The starting design was a nanobody modelled against glycine cleavage system protein H from Chloroflexota, with its long CDR3 loop lying across the target's surface. Everything said here about binding, structures and outcomes alike, comes from computational prediction rather than measurement.

Target sequence: MSNIQEFKIGADYYTIPADRFYGREDHMWALYDHATGNVTIGMDALGLAALGDLAYVSLQPVGTTVSRGETLGTLEAAKMTGDLTSPISGEIVERNDLTIRNPALVNEETYTNGWLVIIKPSDWESESKQLVSTDELPVWVESELTRYRQQGWID

Starting nanobody: QVQLQESGGGLVAAGGSLRLSCAASGNTSGINTMGWYRQAPGKERELVASILRDGTTNYADSVKGRFTISRDNAKNTVYLAMASLKPEDTAVYYCAASVFKMGKMIPTSPSLYNYWGQGTQVTVSS

Predicted complex (target, then binder):
Amino acid sequence: MSNIQEFKIGADYYTIPADRFYGREDHMWALYDHATGNVTIGMDALGLAALGDLAYVSLQPVGTTVSRGETLGTLEAAKMTGDLTSPISGEIVERNDLTIRNPALVNEETYTNGWLVIIKPSDWESESKQLVSTDELPVWVESELTRYRQQGWID
Amino acid sequence: QVQLQESGGGLVAAGGSLRLSCAASGNTSGINTMGWYRQAPGKERELVASILRDGTTNYADSVKGRFTISRDNAKNTVYLAMASLKPEDTAVYYCAASVFKMGKMIPTSPSLYNYWGQGTQVTVSS
């Protein structure tokens, strides 16, 4: 069964999968893999709508240790630039070089092939409690959509 | 709700320096990003430098190494120290502020800036 919620941004419909956790303000998603204990990281659709089209993505190399809130890399997009911040602490064990070679993949397939890094978490139990869980997701998404529309950050 | 007031513009010889200031007043608690845009005659307004509340900075390539942005959060004031000025730096410089907050992202599009100052003229003579 798919755990997907659909939302409208402007004239377009977007999905927000309910199978993962979300950073409350940085709009980075975190998908825990029960088989490995590792966490896949990407950007959610609302954050990407605010950024616009990505022109450049860089990612920290495999082996880099990050604390929650530290940089995973950088991006340049149509409307803004800045650091990709990690929603959790751990070691980068994989990175998606396809997004570096083709940043548009992040815009087009953010929840599937557009993932950014995979992290071996140092404290998933504690840090995931700071993220938006599946139960909180509908309320959080509606609140963020409302705030973003009211401020003009999305159409 | 927020007013921005620039100061420190003027005429300066090429190679010289100026320091711009921008004081924010009113309901400033939601401001995360402050920065400077400039507009030369016949050109579009372009980003010069911006700074987040936490001190993270971003610079246009044309000014890197010559300009320094800084911020005094207690005074709600942003500064632009401009050194090694060139005639192509001649423009009206606008202070801008944004309430946008998404991780450490810095708005570069003028459409994401909620508040704008009146502008201050910087003229660099050859």

Residues are numbered sequentially along each chain, not by an antibody scheme. The binder's Gly103, Ile106, Thr108 and Ser109 made backbone hydrogen bonds to the target, at Glu25, Lys79 and Thr81. Binder Met102 and Met105 flanked target Leu51, binder Phe100 rested against target Met80 and Trp153, and binder Lys101 formed a salt bridge with target Glu25. This was the first reference, the running best on which each new design was built and judged.

The first design changed Met105 to Arg and Thr108 to Glu, and the modelled interface deteriorated sharply. Methionine had nestled among target Leu51, Leu75, Met80 and Leu84; arginine abandoned them for hydrogen bonds to the backbone of target Asp26 and Asp83. Glu108 lost threonine's side-chain hydrogen bonds. Giving up the hydrophobic cluster was probably costly, though either edit could have contributed.

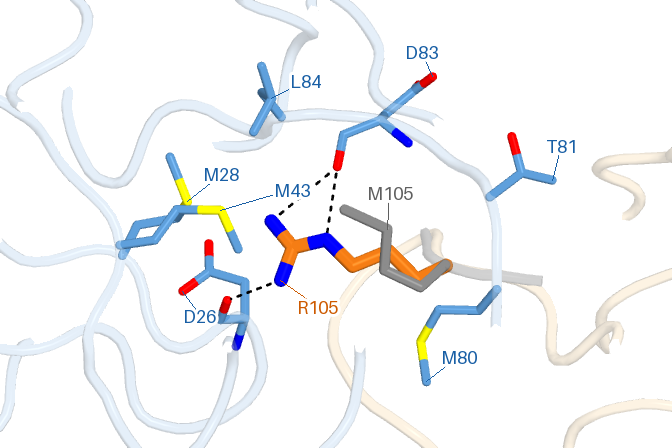
Met105 to Arg, with the old side chain gray, the new one orange, and target residues including Asp26, Met80 and Asp83 blue. These views use one predicted model apiece and draw its polar contacts as dashes; the text follows the consensus of the predictions, so the two can differ.

Pairing Ile106 to Leu with Thr108 to Glu was predicted to be deleterious. Position 106 kept its backbone bond to target Thr81, but glutamate could not replace threonine as a hydrogen-bond donor to the backbone of target Lys79 and Met80. A charge may sit poorly there.

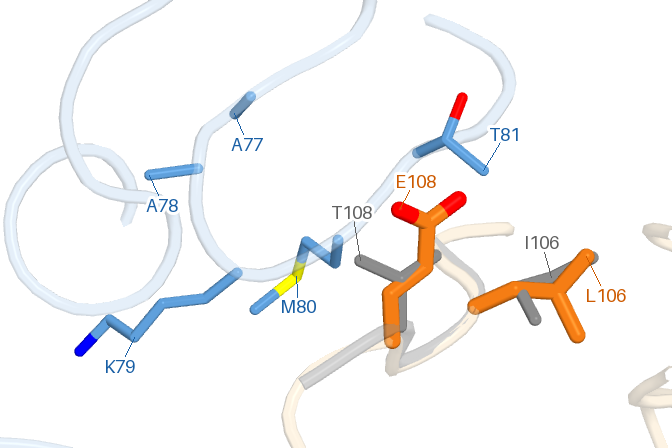
Thr108 to Glu and Ile106 to Leu beside target Lys79, Met80 and Thr81.

With Phe100 to Trp and Pro107 to Phe, computed binding fell steeply. The nanobody could no longer be placed reliably, leaving no new contacts to interpret. Both edits added bulk near target Met80, and removing proline may also have loosened the loop.

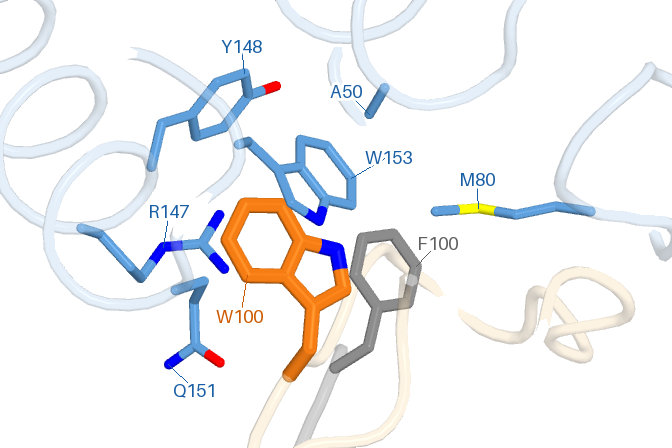
Phe100 to Trp near target Met80, Tyr148 and Trp153.

Met102 to Val, Ile106 to Val, Thr108 to Phe and Ser109 to Tyr were together expected to hurt badly. No dependable binding arrangement emerged. Two aromatic rings might have crowded the stretch that followed target Lys79 to Thr81, but no single edit could be blamed.

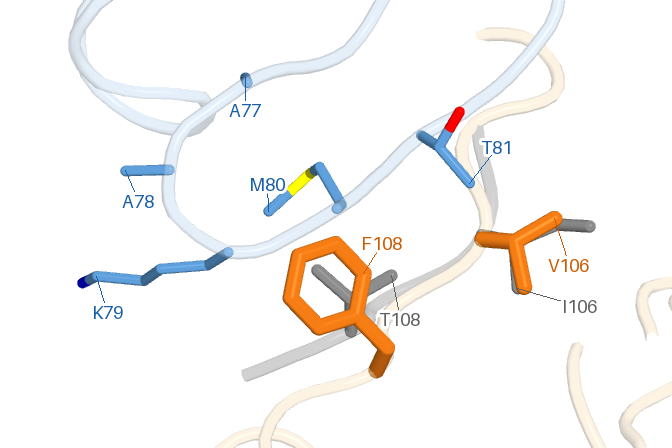
Thr108 to Phe and Ile106 to Val along target Ala77 to Thr81.

Phe100 to Asn, on its own, was predicted to boost binding. The ring had touched target Met80 and Trp153; asparagine kept Trp153, hydrogen-bonded to target Arg147 and met Tyr148 and Gln151 on the target's helix. Binder Val99, Lys101 and Met102 gained contacts there too, suggesting that a smaller residue let the loop settle closer. This became the reference.

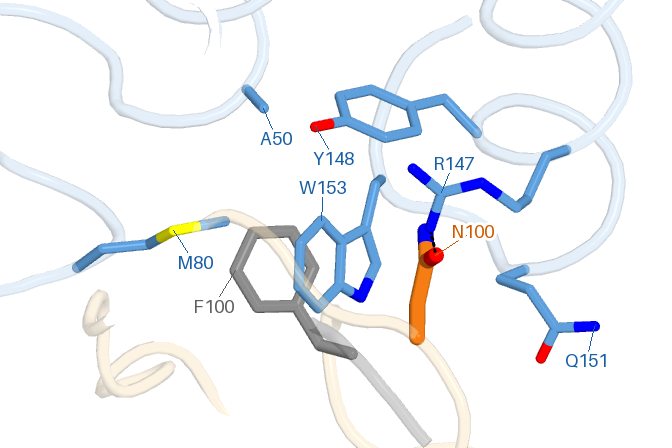
Phe100 to Asn with target Arg147, Tyr148, Gln151 and Trp153.

Changing Asn100 to Phe alongside Leu112 to Ala sent computed binding far down. The hydrogen bond to target Arg147 vanished, and alanine reached only Trp153 of the target, where leucine had also covered Lys79 and Met80. The drop was larger than the previous gain, hinting that Leu112 mattered in its own right.

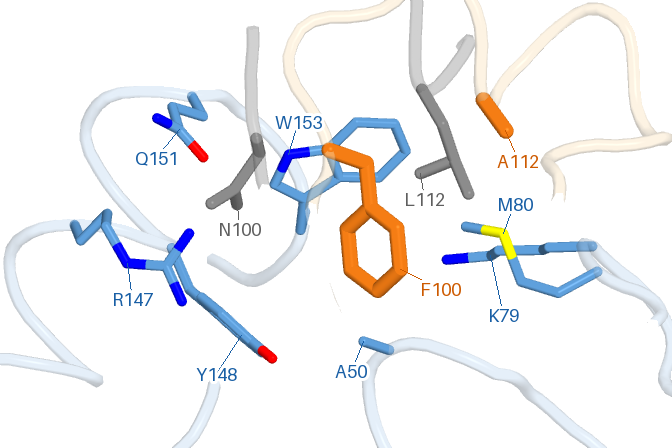
Asn100 to Phe and Leu112 to Ala near target Lys79, Met80, Arg147 and Trp153.

A design combining Asn100 to Asp, Ile106 to Arg, Leu112 to Phe and Asn114 to Gln was predicted to be strongly deleterious. The original residues had hydrogen-bonded to target Arg147, Thr81, Trp153 and Gln151, respectively. The new complex was too uncertain to show which edit did the damage.

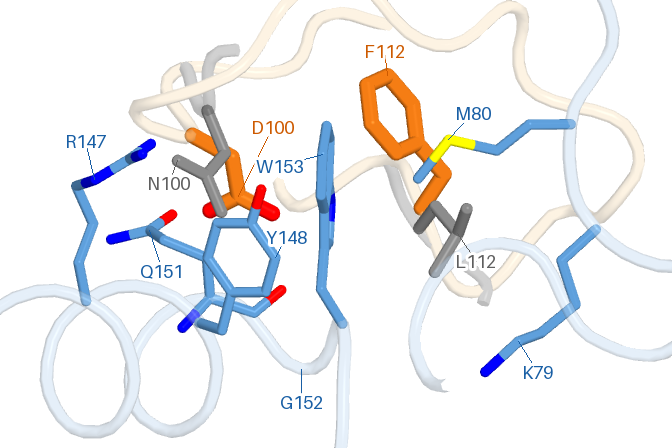
Leu112 to Phe and Asn100 to Asp, laid onto the earlier design's pose, with target Lys79, Arg147 and Trp153.

Pro107 to Glu was predicted to be neutral. Either side chain leaned on target Trp153, although binder Met102 lost touch with target Tyr148. Proline's rigidity seemed dispensable here, but the edit was not carried forward.

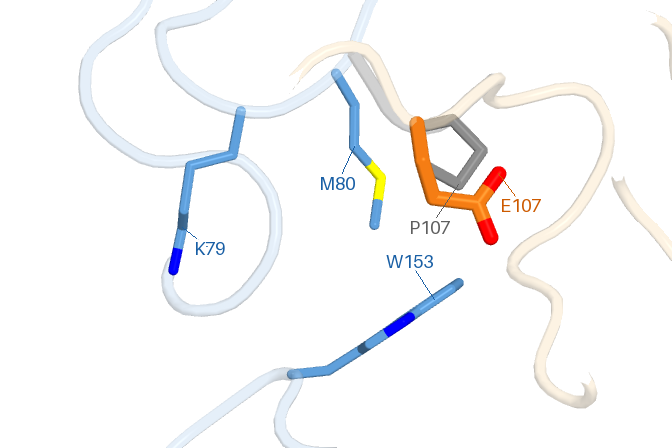
Pro107 to Glu beside target Lys79, Met80 and Trp153.

After Lys104 to Ala and Thr108 to Tyr, the modelled interface deteriorated greatly. Alanine only grazed target Thr85, where lysine had rested. Tyrosine kept the backbone bond to target Lys79 but lost threonine's other hydrogen bonds and its contact with target Thr81, perhaps because the ring fitted poorly.

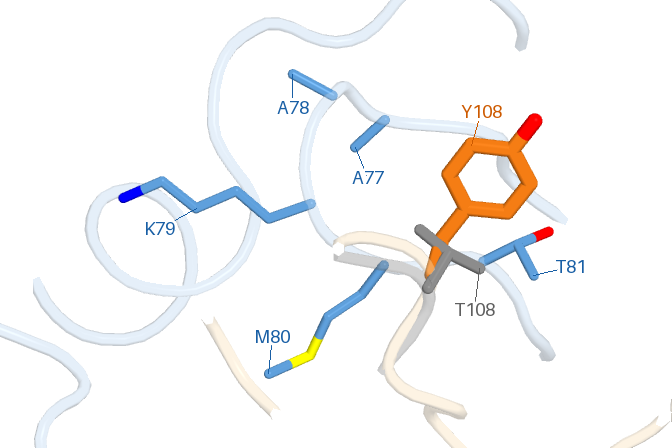
Thr108 to Tyr with target Lys79, Met80 and Thr81.

Asn58 to Val, in CDR2, and Thr108 to Ile were jointly expected to help. Valine touched target Thr81 as asparagine had. Isoleucine gave up threonine's side-chain hydrogen bonds, kept the backbone bond and lay against target Lys79 and Met80. Those side-chain bonds were therefore not essential, and compact nonpolar packing may have replaced them. The two effects were not separated, and both edits entered the reference.

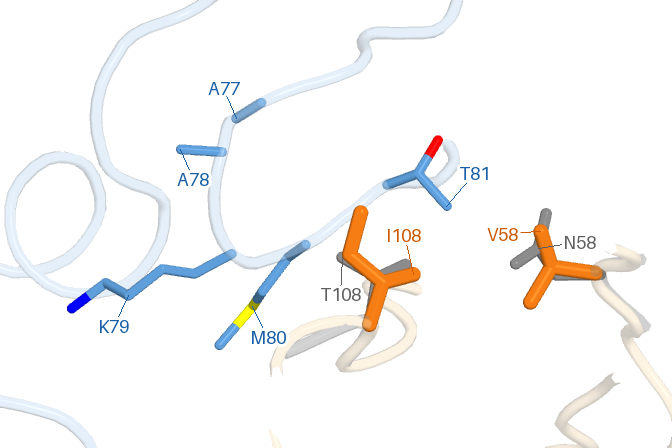
Thr108 to Ile and Asn58 to Val around target Lys79, Met80 and Thr81.

The next design changed Asn100 to Leu, Met102 to Ile, Met105 to Leu and Ser109 to Val, and the modelled interface improved. Leu100 contacted target Met80, Tyr148 and Trp153; Ile102 retained target His27, Gly47 and Leu51; Leu105 held target Leu51, Leu75 and Met80; and Val109 stayed on target Lys79 without serine's backbone bond. Other polar links disappeared too, including the hydrogen bond to target Arg147 and the salt bridge to target Glu25. Branched hydrophobic side chains, less flexible than methionine, may collectively have outweighed those losses. All four joined the reference.

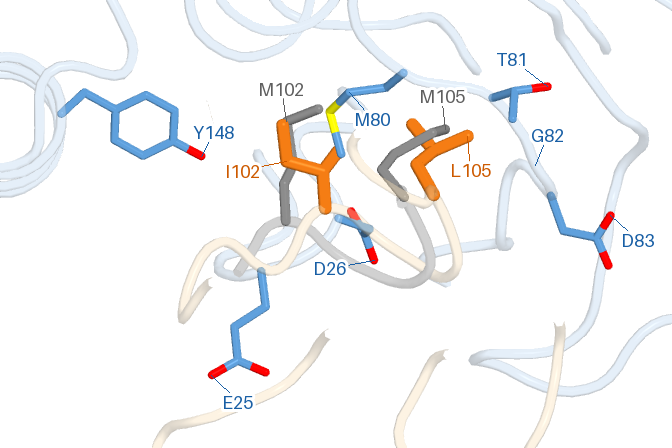
Met102 to Ile and Met105 to Leu near target Asp26, Met80, Gly82 and Asp83.

Ser98 to Leu was predicted to diminish binding. Leucine reached target Trp153, which serine had hardly brushed, but binder Val99 lost that same contact. Binder Leu100 and Ile102 also slipped off target Met80 and Leu51, respectively. The added bulk seemed to shift the loop, and regaining the salt bridge did not compensate.

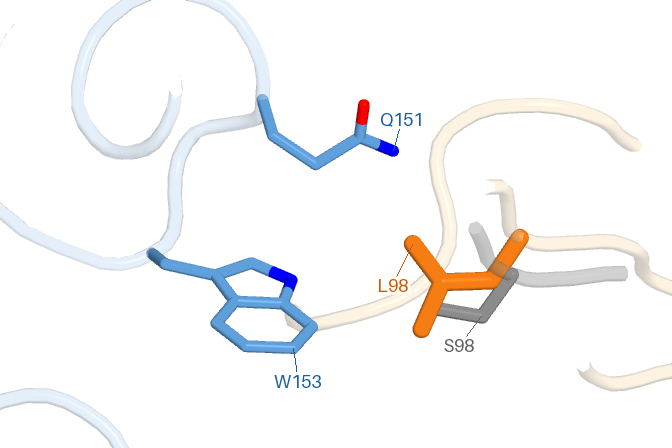
Ser98 to Leu beside target Gln151 and Trp153.

With Leu100 to Phe, computed binding went down. The ring kept leucine's partners and added target Ala50, and the salt bridge returned. However, binder Val99 left target Trp153 and binder Ile102 left target Leu51. As the earlier comparison with asparagine suggested, a ring here may hinder its neighbors.

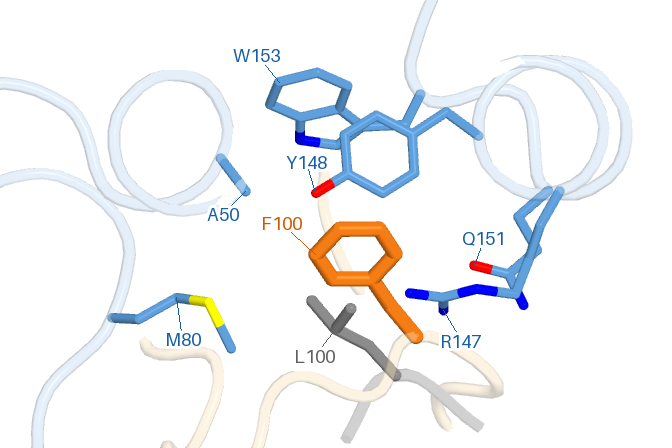
Leu100 to Phe among target Ala50, Met80, Tyr148 and Trp153.

Val99 to Leu with Pro107 to Asp was expected to hurt severely. The old residues had touched target Trp153 and Met80, respectively, and the variant had no trustworthy placement. Crowding or misplaced charge could be responsible, although glutamate at 107 had been tolerated in an earlier reference.

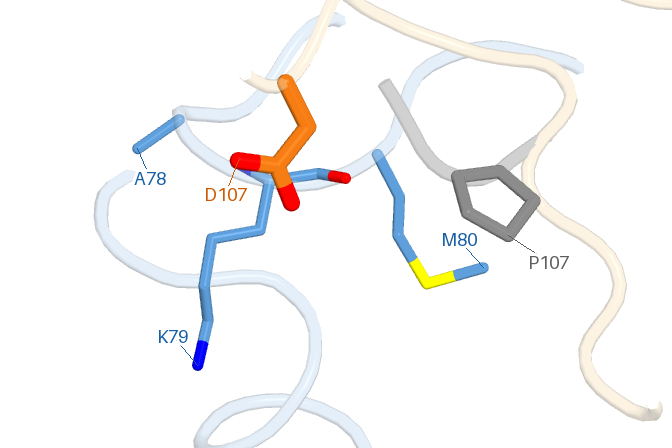
Pro107 to Asp, laid onto the earlier design's pose, with target Ala78, Lys79 and Met80.

Lys104 to Pro left computed binding about unchanged. Proline, which has no backbone NH, lost the hydrogen bond to target Asp83 but rested against both that residue and target Thr85. The trade appeared even, and the reference kept lysine.

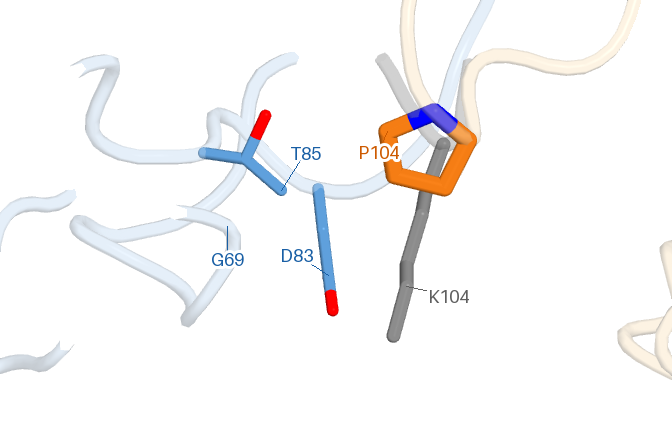
Lys104 to Pro near target Gly69, Asp83 and Thr85.

The best design overall carried Asn58 to Val, Phe100 to Leu, Met102 to Ile, Met105 to Leu, Thr108 to Ile and Ser109 to Val. Its interface was confidently modelled, and it was predicted to bind far better than the start.

Final nanobody: QVQLQESGGGLVAAGGSLRLSCAASGNTSGINTMGWYRQAPGKERELVASILRDGTTVYADSVKGRFTISRDNAKNTVYLAMASLKPEDTAVYYCAASVLKIGKLIPIVPSLYNYWGQGTQVTVSS

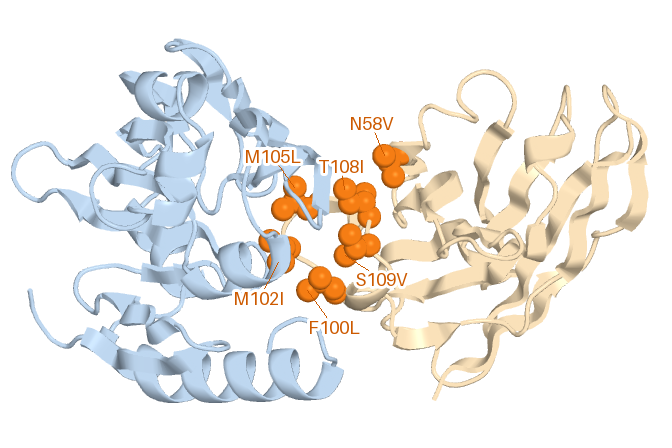
The final complex, with the target pale blue, the binder pale orange and side chains that differ from the start as orange spheres.

For this target, the predictions favor a CDR3 whose backbone at 103, 104, 106 and 108 hydrogen-bonds to target Glu25, Asp83, Thr81 and Lys79, with medium-sized aliphatic side chains doing most of the packing. They favor binder Ile102 and Leu105 around target Leu51, binder Ile108 and Val109 along target Lys79, and binder Val99, Leu100 and Leu112 around target Trp153. Most of these choices, like Val58 against target Thr81, were tested only in combination. Position 100 offers the cleanest evidence, with asparagine and leucine each preferred to phenylalanine.

The predictions disfavor a ring at 100 and added bulk at 98. With less certainty, they also argue against arginine at 105, acidic or aromatic residues at 108, and trimming Leu112. Preserving the loop's hydrophobic fit appears to matter more than keeping the salt bridge to target Glu25.